Side-chain preferences of a nanobody designed against a bacterial DUF5615 protein

The target was a bacterial DUF5615 domain-containing protein, modelled with this sequence: MARLYANENFPFPVVVALRKLGHDVLTSQDAGNAGRAVPDEEVLKFAIAQGRILLTINRKHFIKLHRVSAKHAGIIVCTYDPDFVGQANRIAVFLQTHAPLDNELIRINRPV

The starting binder was a nanobody (VHH): AVQLQASGGGFVQPGGSLRLSCAASGFTISTDTMGWFRQAPGKEREFVSYISSRRGPPYYADSVKGRFTISRDNSKNTVYLQMNSLRAEDTATYYCAKTSMILYNVDEDDFDYWGQGTQVTVSS

This is the structural model for those sequences.
């Protein structure tokens, strides 16, 4: 079981699937941050403060933030994938085989 | 400055072997994912292999699995590609590349920096 924070634009069906697989996923709506245009720096700060791995589809800005400071519980950046159950399964398999993800930037691409 | 220097290419007969080297400077390969790609004339560049900064097996394209072995020597900051049982279709310019990300399923667009290539020619 991993503790995750899904930022605002992360597909909610993937969150539901991850929760069914036994993971503790907090969403931006759960945290009261939805609809507030929270800067990505503050999204990452929140995930760090919660001890949660950040889940996002926003690649560019979080790569930049990671290069400034790798000190975090992990960042998982996914390619958007309309196969939501498949995406949740790929994330879950990755977590099972590679945790802990402290200080790591992870890119999960769609299957070719 | 990040530099990747690929070497070890050459001419070889079918069934032969070559070992490519990718000497890195400006970063430490132990913290990055290192990959090999190749491009034959008139074709798109294709993935060959990568080795992650994390523990675990390297990953290979199906076309080279069982014939090629990627490895790293962190003390020399160098990545290798051992190519055995070479075939005419392995003829290409081979490029090494790196990314600071840990990848699940490869996409060449995730690689940040690319070395110059080394030519491999497999011909009778």
């Amino acid at each position: 079981m991993a503790r995750l924070y899904a930022n605002e634009n992360f597909p909610f069906p993937v969150v539901v699937a991850l929760r069914k697989l036994g993971h503790d996923v907090l969403t931006s709506q759960d945290a009261g941050n939805a609809g507030r245009a929270v800067p990505d720096e503050e999204v990452l700060k929140f995930a760090i403060a919660q001890g949660r791995i950040l889940l996002t589809i926003n690649r560019k800005h979080f790569i930049k933030l990671h290069r400034v400071s790798a000190k975090h519980a992990g960042i998982i950046v996914c390619t958007y994938d309309p196969d939501f159950v498949g995406q949740a399964n790929r994330i879950a398999v990755f977590l099972q085989t590679h945790a802990p993800l402290d200080n790591e930037l992870i890119r999960i691409n769609r299957p070719v | 400055a990040v530099q990747l220097q690929a070497s070890g290419g050459g001419f070889v007969q079918p069934g032969g072997s070559l070992r490519l080297s990718c000497a890195a400077s400006g970063f430490t390969i132990s913290t990055d994912t290192m990959g090999w790609f190749r491009q034959a004339p008139g074709k798109e560049r294709e993935f060959v292999s990568y080795i992650s900064s994390r523990r675990g097996p390297p990953y290979y394209a199906d076309s080279v699995k069982g014939r090629f072995t990627i490895s790293r020597d962190n003390s020399k900051n160098t990545v290798y590609l051992q190519m055995n049982s070479l075939r005419a279709e392995d003829t290409a310019t081979y490029y090494c590349a790196k990314t600071s990300m840990i990848l699940y399923n490869v996409d060449e667009d995730d690689f940040d920096y690319w070395g110059q290539g080394t030519q491999v020619t497999v011909s009778s």

In the starting model, CDR3 lay along the target strand spanning Glu104 to Ile108, hydrogen-bonding backbone to backbone. Its side chains reached a largely apolar patch around target Phe94 and a basic region formed by target Arg59, Arg67 and Arg107, while CDR2 approached target His98 and Glu104. All structures were predicted, and effects on binding were computed from them rather than measured.

Both chains are numbered sequentially, without an antibody numbering scheme. Each candidate introduced binder substitutions into the template, meaning the best design up to that point.

1. The first candidate changed aspartate 112 to glutamate, at a CDR3 position that formed a salt bridge with target Arg67. The substitution was predicted to be neutral and was not retained. Glu112 only grazed target Ile63 and Arg67, suggesting that the original bridge contributed little.

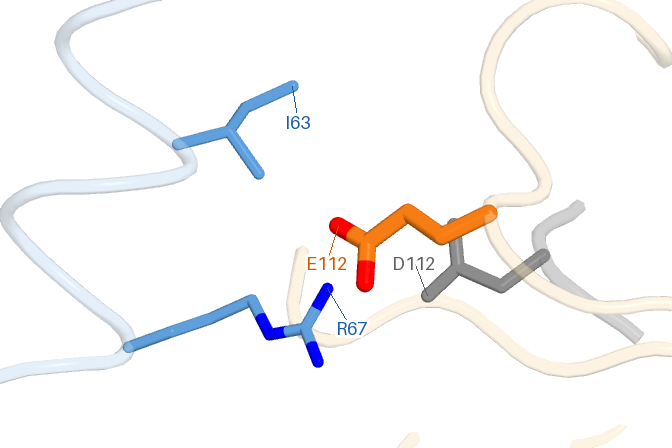
Aspartate 112 to glutamate beside target Ile63 and Arg67, with the old side chain gray, the new one orange and target residues blue. Each close-up shows one of several predicted models, with close polar atoms joined by dashes; a bond that most other predictions lack is treated as absent in the text.

2. Isoleucine 102 to glutamine altered a CDR3 residue that rested against target Phe94, Glu104 and Ile106 and paired with the backbone of target Leu105 and Arg107. It was expected to reduce affinity. No reliable pose emerged, but a polar amide probably suited this largely apolar patch poorly.

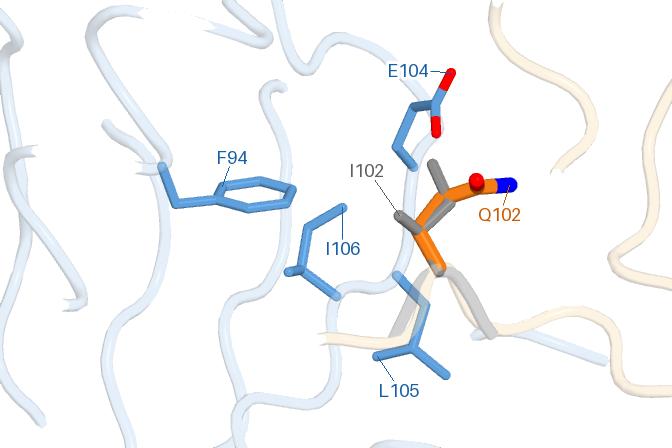
Isoleucine 102 to glutamine, with target Phe94, Glu104, Leu105 and Ile106.

3. This candidate combined tyrosine 104 to arginine, asparagine 105 to phenylalanine and aspartate 112 to proline, all in CDR3. The tyrosine had contacted target Arg90, Phe94 and Ile108, the asparagine had hydrogen-bonded to target Asn109, and the aspartate had paired with target Arg67. The combination underperformed in silico and could not be placed with confidence. Repulsion between the new arginine and target Arg90 was one possible cause.

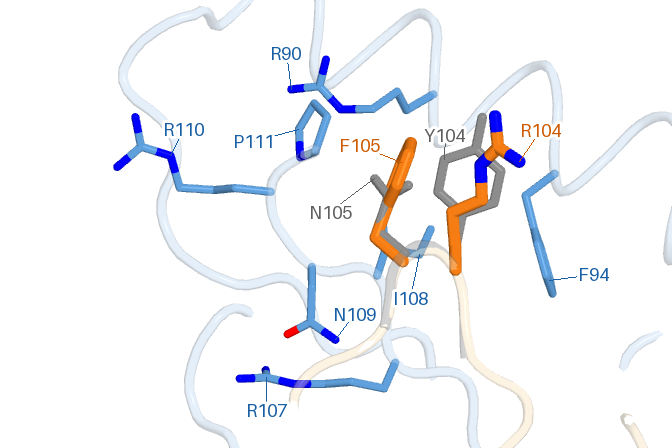
Tyrosine 104 to arginine and asparagine 105 to phenylalanine, near target Arg90, Phe94, Ile108 and Asn109.

4. Asparagine 105 to isoleucine accompanied aspartate 110 to alanine. Both original CDR3 residues hydrogen-bonded to target Asn109, and the aspartate also formed salt bridges with target Arg59 and Arg107. The predicted effect was strongly negative. The binding geometry was uncertain, although lost charge pairing offered a plausible explanation.

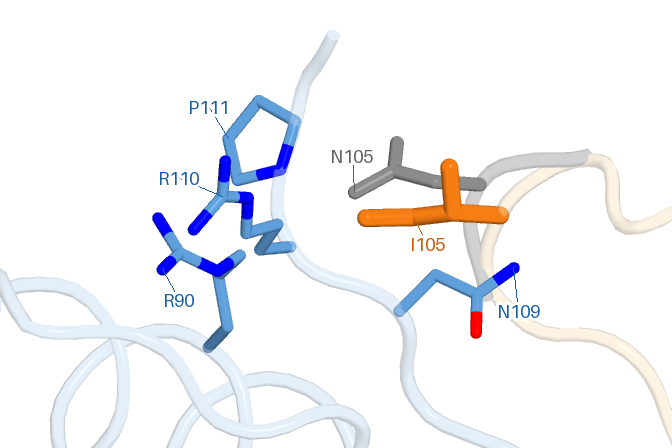
Asparagine 105 to isoleucine, with target Arg90, Asn109, Arg110 and Pro111.

5. In CDR2, arginine 54 to tyrosine replaced a residue that formed a salt bridge with target Glu104 and hydrogen bonds to the backbone of target His98 and Pro100. This was predicted to weaken binding. No dependable pose was obtained, but an uncharged ring presumably could not reproduce those interactions.

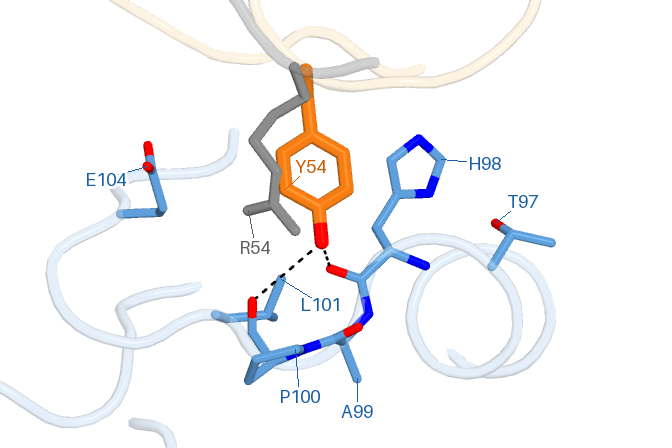
Arginine 54 to tyrosine, near target His98, Pro100 and Glu104.

6. Leucine 103 to aspartate and aspartate 110 to glutamate changed two CDR3 residues lying against target Arg107, the second also paired with target Arg59. Together they were predicted to be highly deleterious, and the complex was poorly defined. Either the loss of leucine packing or the longer reach of glutamate could have been responsible.

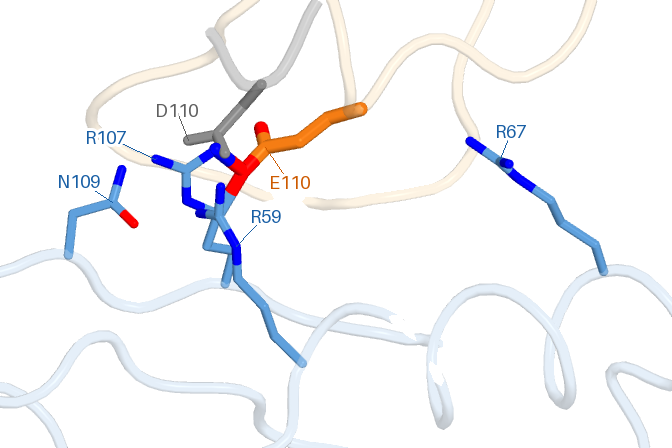
Aspartate 110 to glutamate, with target Arg59, Arg67, Arg107 and Asn109.

7. Arginine 54 to tyrosine returned alongside serine 100 to asparagine and tyrosine 104 to histidine. The arginine had paired with target Glu104, the CDR3 serine had brushed target Arg67 and Leu105, and the tyrosine had contacted target Arg90, Phe94 and Ile108. The candidate was expected to reduce affinity greatly and gave no trustworthy pose. The penalty exceeded that of candidate 5, suggesting a further cost from one or both CDR3 substitutions.

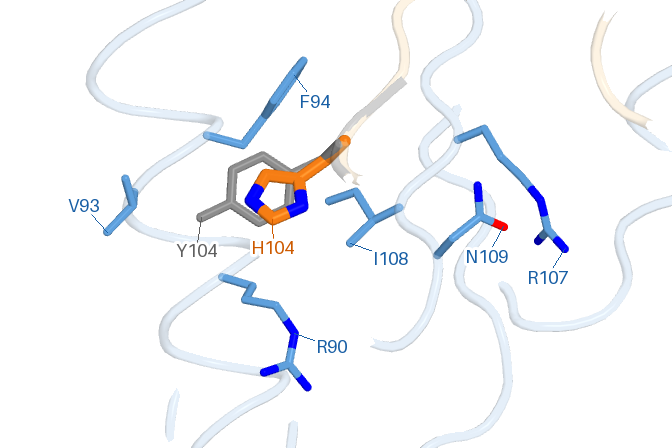
Tyrosine 104 to histidine, near target Arg90, Val93, Phe94 and Ile108.

8. Isoleucine 102 to leucine, tyrosine 104 to lysine and aspartate 110 to methionine replaced both residues touching target Phe94 and the acid bridging target Arg59 and Arg107. This candidate underperformed severely in silico. Its contacts could not be assigned, but adding a positive charge and removing a negative one was probably unfavorable on so basic a surface.

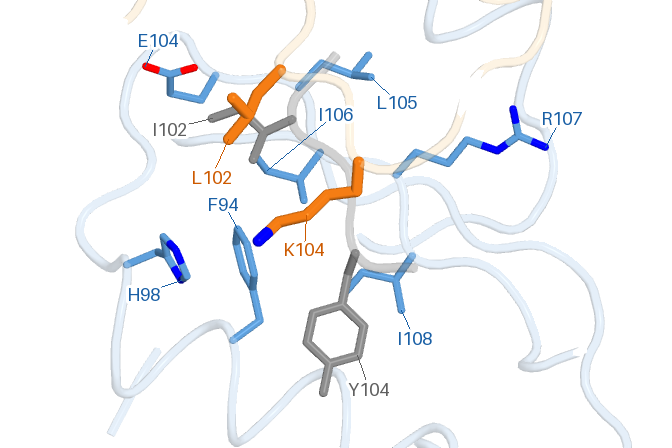
Isoleucine 102 to leucine and tyrosine 104 to lysine, near target Phe94, Ile106, Arg107 and Ile108.

9. Serine 100 to glutamate was paired with methionine 101 to tryptophan in CDR3. The serine had made only glancing contacts, whereas the methionine lay against target Ile63, Leu105 and Arg107. The pair was predicted to strengthen binding, and the candidate became the template. Glu100 formed a salt bridge with target Arg67, while Trp101 kept the methionine's partners and added target Arg59, Val77 and Ile106. Charge pairing, broader packing or both may have accounted for the gain.

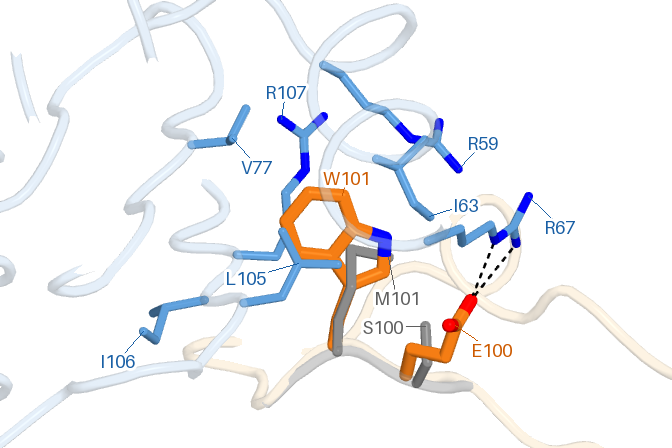
Serine 100 to glutamate and methionine 101 to tryptophan, near target Arg59, Ile63, Arg67 and Val77.

10. Leucine 103 to isoleucine reshaped a side chain resting on target Arg107. The predicted effect was negative. Ile103 scarcely reached target Arg107 and Asn109, although binder Arg55 gained a hydrogen bond to the backbone of target Pro100. Branching closer to the main chain appeared to spoil the fit against the arginine.

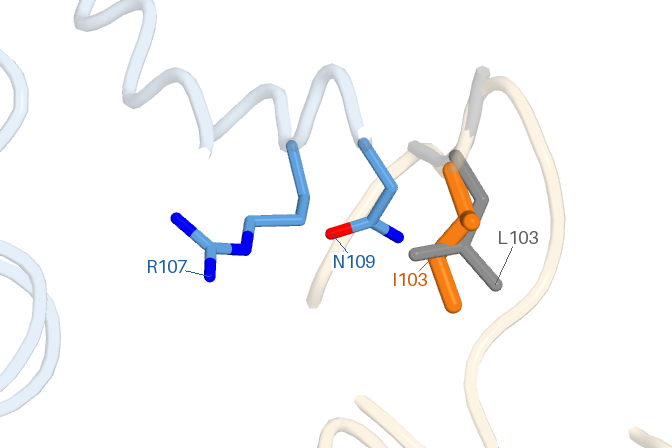
Leucine 103 to isoleucine, with target Arg107 and Asn109.

11. Aspartate 107 to glycine removed a CDR3 side chain at a position in marginal contact with target Asn109. It was predicted to be deleterious. The glycine made the same faint contact, so the interface did not explain the result; greater loop flexibility was a possibility.

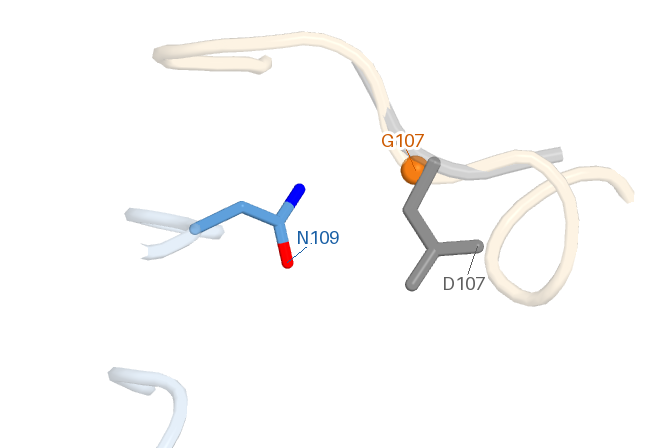
Aspartate 107 to glycine, beside target Asn109.

12. Tyrosine 104 to leucine replaced the ring lying against target Arg90, Phe94 and Ile108. Predicted binding was essentially unchanged, and the template was kept. Leu104 lost target Phe94 but preserved the other two contacts and the backbone hydrogen bonds to target Arg107 and Asn109, while binder Arg54 lost its packing against target Glu104. An aromatic ring therefore seemed dispensable here.

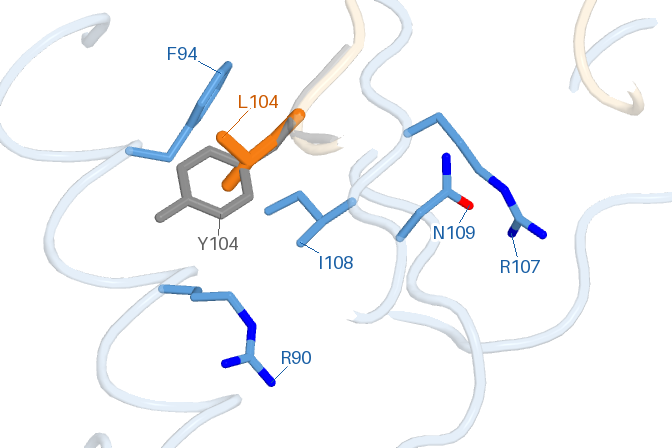
Tyrosine 104 to leucine, near target Arg90, Phe94 and Ile108.

13. Isoleucine 102 to tryptophan was combined with aspartate 109 to tyrosine. In the template, the isoleucine touched target Phe94 and Glu104, and the backbone of the CDR3 aspartate hydrogen-bonded to target Arg59. The candidate was expected to reduce affinity. Trp102 additionally reached target His98 and Ile106, whereas Tyr109 lost the hydrogen bond. Losing that bond and a negative charge may have outweighed the added packing.

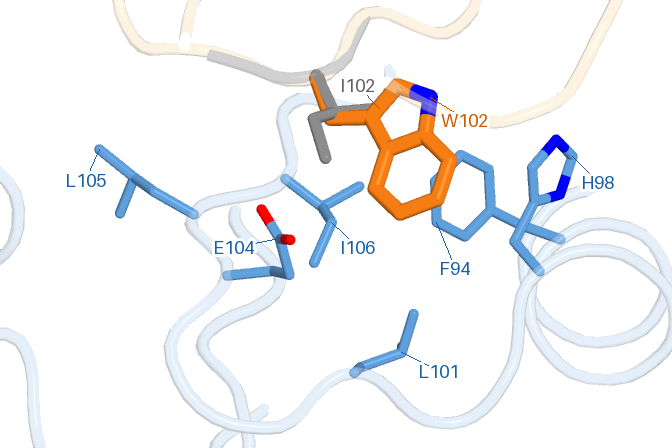
Isoleucine 102 to tryptophan, near target Phe94, His98, Glu104 and Ile106.

14. Isoleucine 102 to valine shortened the same side chain facing target Phe94 and Glu104. The predicted effect was negligible, so the isoleucine stayed. Val102 contacted target Phe94 and Ile106 with its backbone pairing intact, suggesting that a smaller apolar residue was tolerated.

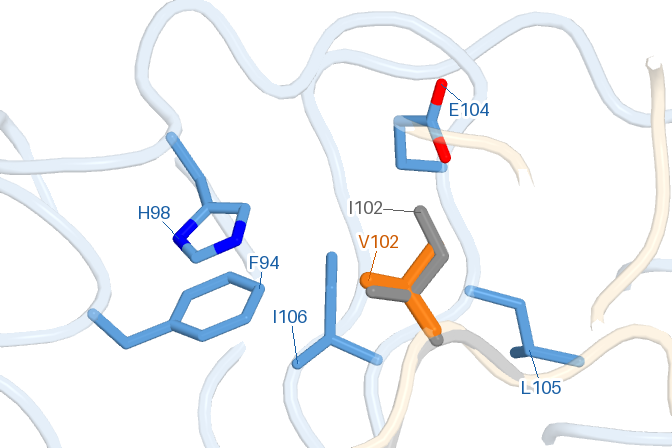
Isoleucine 102 to valine, near target Phe94, Glu104 and Ile106.

15. Aspartate 107 to asparagine neutralized the residue that skimmed target Asn109. This candidate outperformed the template in silico and replaced it. The local contact remained slight, but binder Glu100 gained contact with target Ile63, binder Trp101 reached target Lys60, and binder Asp110 switched a salt bridge from target Arg59 to Lys60. The benefit was probably indirect, perhaps from removing a charge in an acidic loop without the flexibility of glycine.

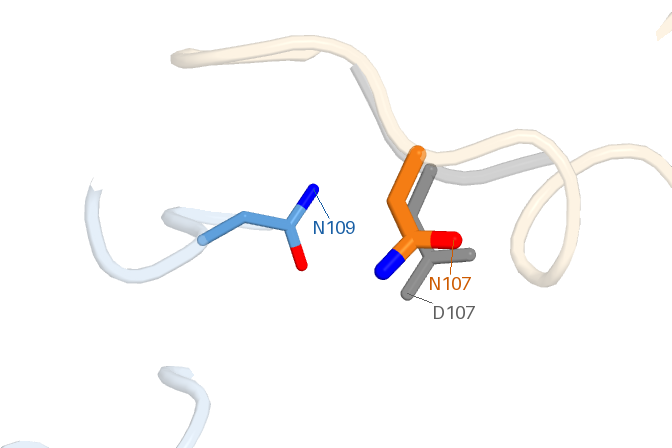
Aspartate 107 to asparagine, beside target Asn109.

16. Proline 57 to isoleucine, isoleucine 102 to tryptophan and asparagine 105 to phenylalanine were introduced together. The CDR2 proline had no consistent partner, the isoleucine touched target Phe94 and Glu104, and the asparagine hydrogen-bonded to target Asn109. The set was expected to enhance affinity and was carried forward. Ile57 and Trp102 both met target His98, the tryptophan also adding target Leu101 and Ile106, while Phe105 lay against target Arg90, Asn109 and Pro111. Binder Ser53 and Arg54 gained hydrogen bonds to target Glu104, although the arginine lost its salt bridge there. Wider apolar coverage was the likely advantage. Trp102 and Phe105 had each appeared in a poorer candidate, so their value may have depended on the accompanying substitutions.

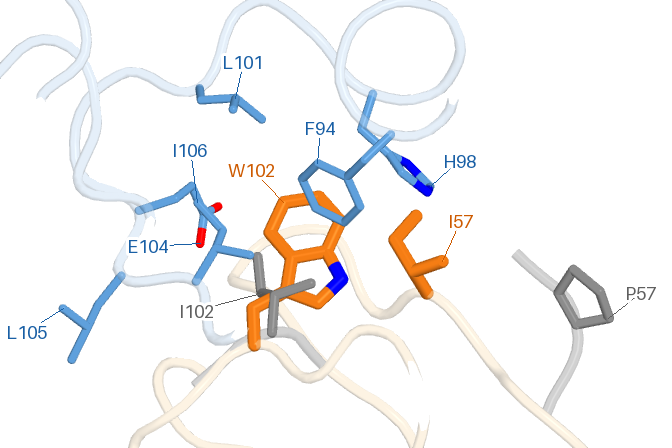
Isoleucine 102 to tryptophan and proline 57 to isoleucine, near target Phe94, His98, Leu101 and Ile106.

17. Valine 106 to serine and aspartate 110 to arginine altered two CDR3 residues near target Asn109. The valine had only brushed it, whereas the aspartate hydrogen-bonded to it and paired with target Arg107. Binding was predicted to weaken sharply, and no reliable pose was found. Reversing the charge beside target Arg107 was the likelier cause, though it was not tested alone.

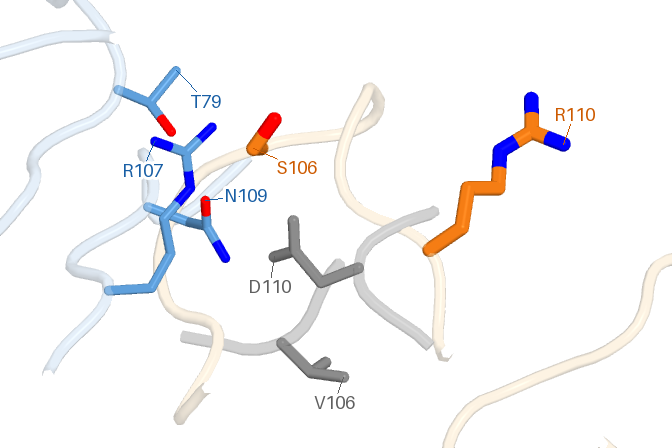
Aspartate 110 to arginine and valine 106 to serine, overlaid on the template's pose with target Thr79, Arg107 and Asn109.

18. Tryptophan 101 to phenylalanine and tryptophan 102 to aspartate replaced the rings facing target Ile63 and Phe94, respectively. The candidate underperformed in silico. Phe101 retained its predecessor's contacts, but Asp102 kept only the backbone pairing and sat close to the like-charged target Glu104. That glutamate lost hydrogen bonds from binder Ser53 and Arg54 and paired with binder Arg55 instead. Lost packing and repulsion at position 102 were the most plausible causes.

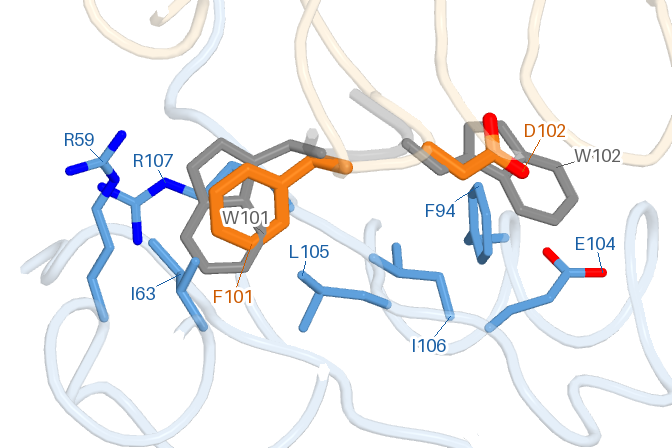
Tryptophan 101 to phenylalanine and tryptophan 102 to aspartate, near target Ile63, Phe94, Glu104 and Arg107.

19. Threonine 28 to serine changed a CDR1 residue with no persistent target contact. It was predicted to be neutral and was not adopted. Although binder Trp101 regained contact with target Lys60, the serine stayed off the interface, which probably explained the lack of effect.

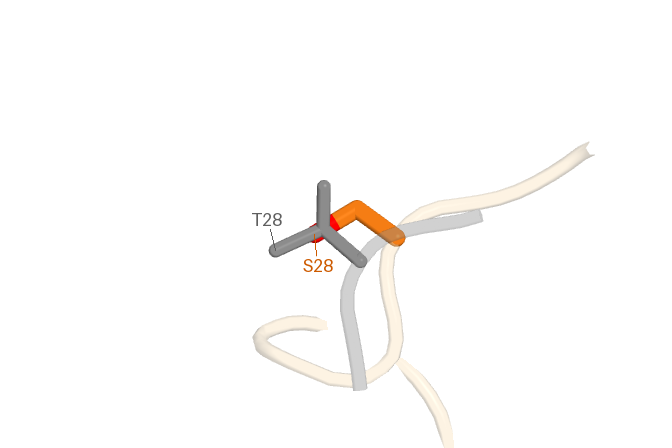
Threonine 28 to serine, with no target residue near enough to be drawn.

The best design overall was candidate 16, which far outperformed the starting nanobody in silico. It carried Glu100 and Trp101 from candidate 9, Asn107 from candidate 15, and its own Ile57, Trp102 and Phe105, and its interface was predicted with confidence.

Its sequence was: AVQLQASGGGFVQPGGSLRLSCAASGFTISTDTMGWFRQAPGKEREFVSYISSRRGIPYYADSVKGRFTISRDNSKNTVYLQMNSLRAEDTATYYCAKTEWWLYFVNEDDFDYWGQGTQVTVSS

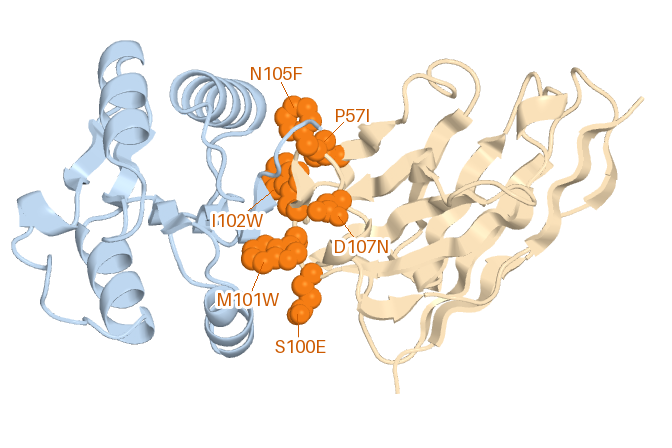
The final complex, with the target pale blue, the binder pale orange and side chains that differ from the start as orange spheres.

Taken together, the predictions favored a CDR3 whose backbone paired with target Leu105, Arg107 and Asn109, with apolar side chains along binder positions 101 to 105. The best combination placed tryptophans at 101 and 102, facing target Ile63 and Phe94, followed by leucine at 103, tyrosine at 104 and phenylalanine at 105; leucine had served about equally at 104 in an earlier template. Around this core, the models favored binder Glu100 and Asp110 opposite target Arg67 and Arg107, asparagine at 107, and a CDR2 with Arg54 near target Glu104 and Ile57 against target His98. They disfavored glutamine at binder position 102, isoleucine at 103, glycine at 107 and tyrosine at 54. Combined substitutions also argued against an acid at 102, a basic residue at 104 and, above all, replacing Asp110, since every candidate that lost it was predicted to bind far more weakly.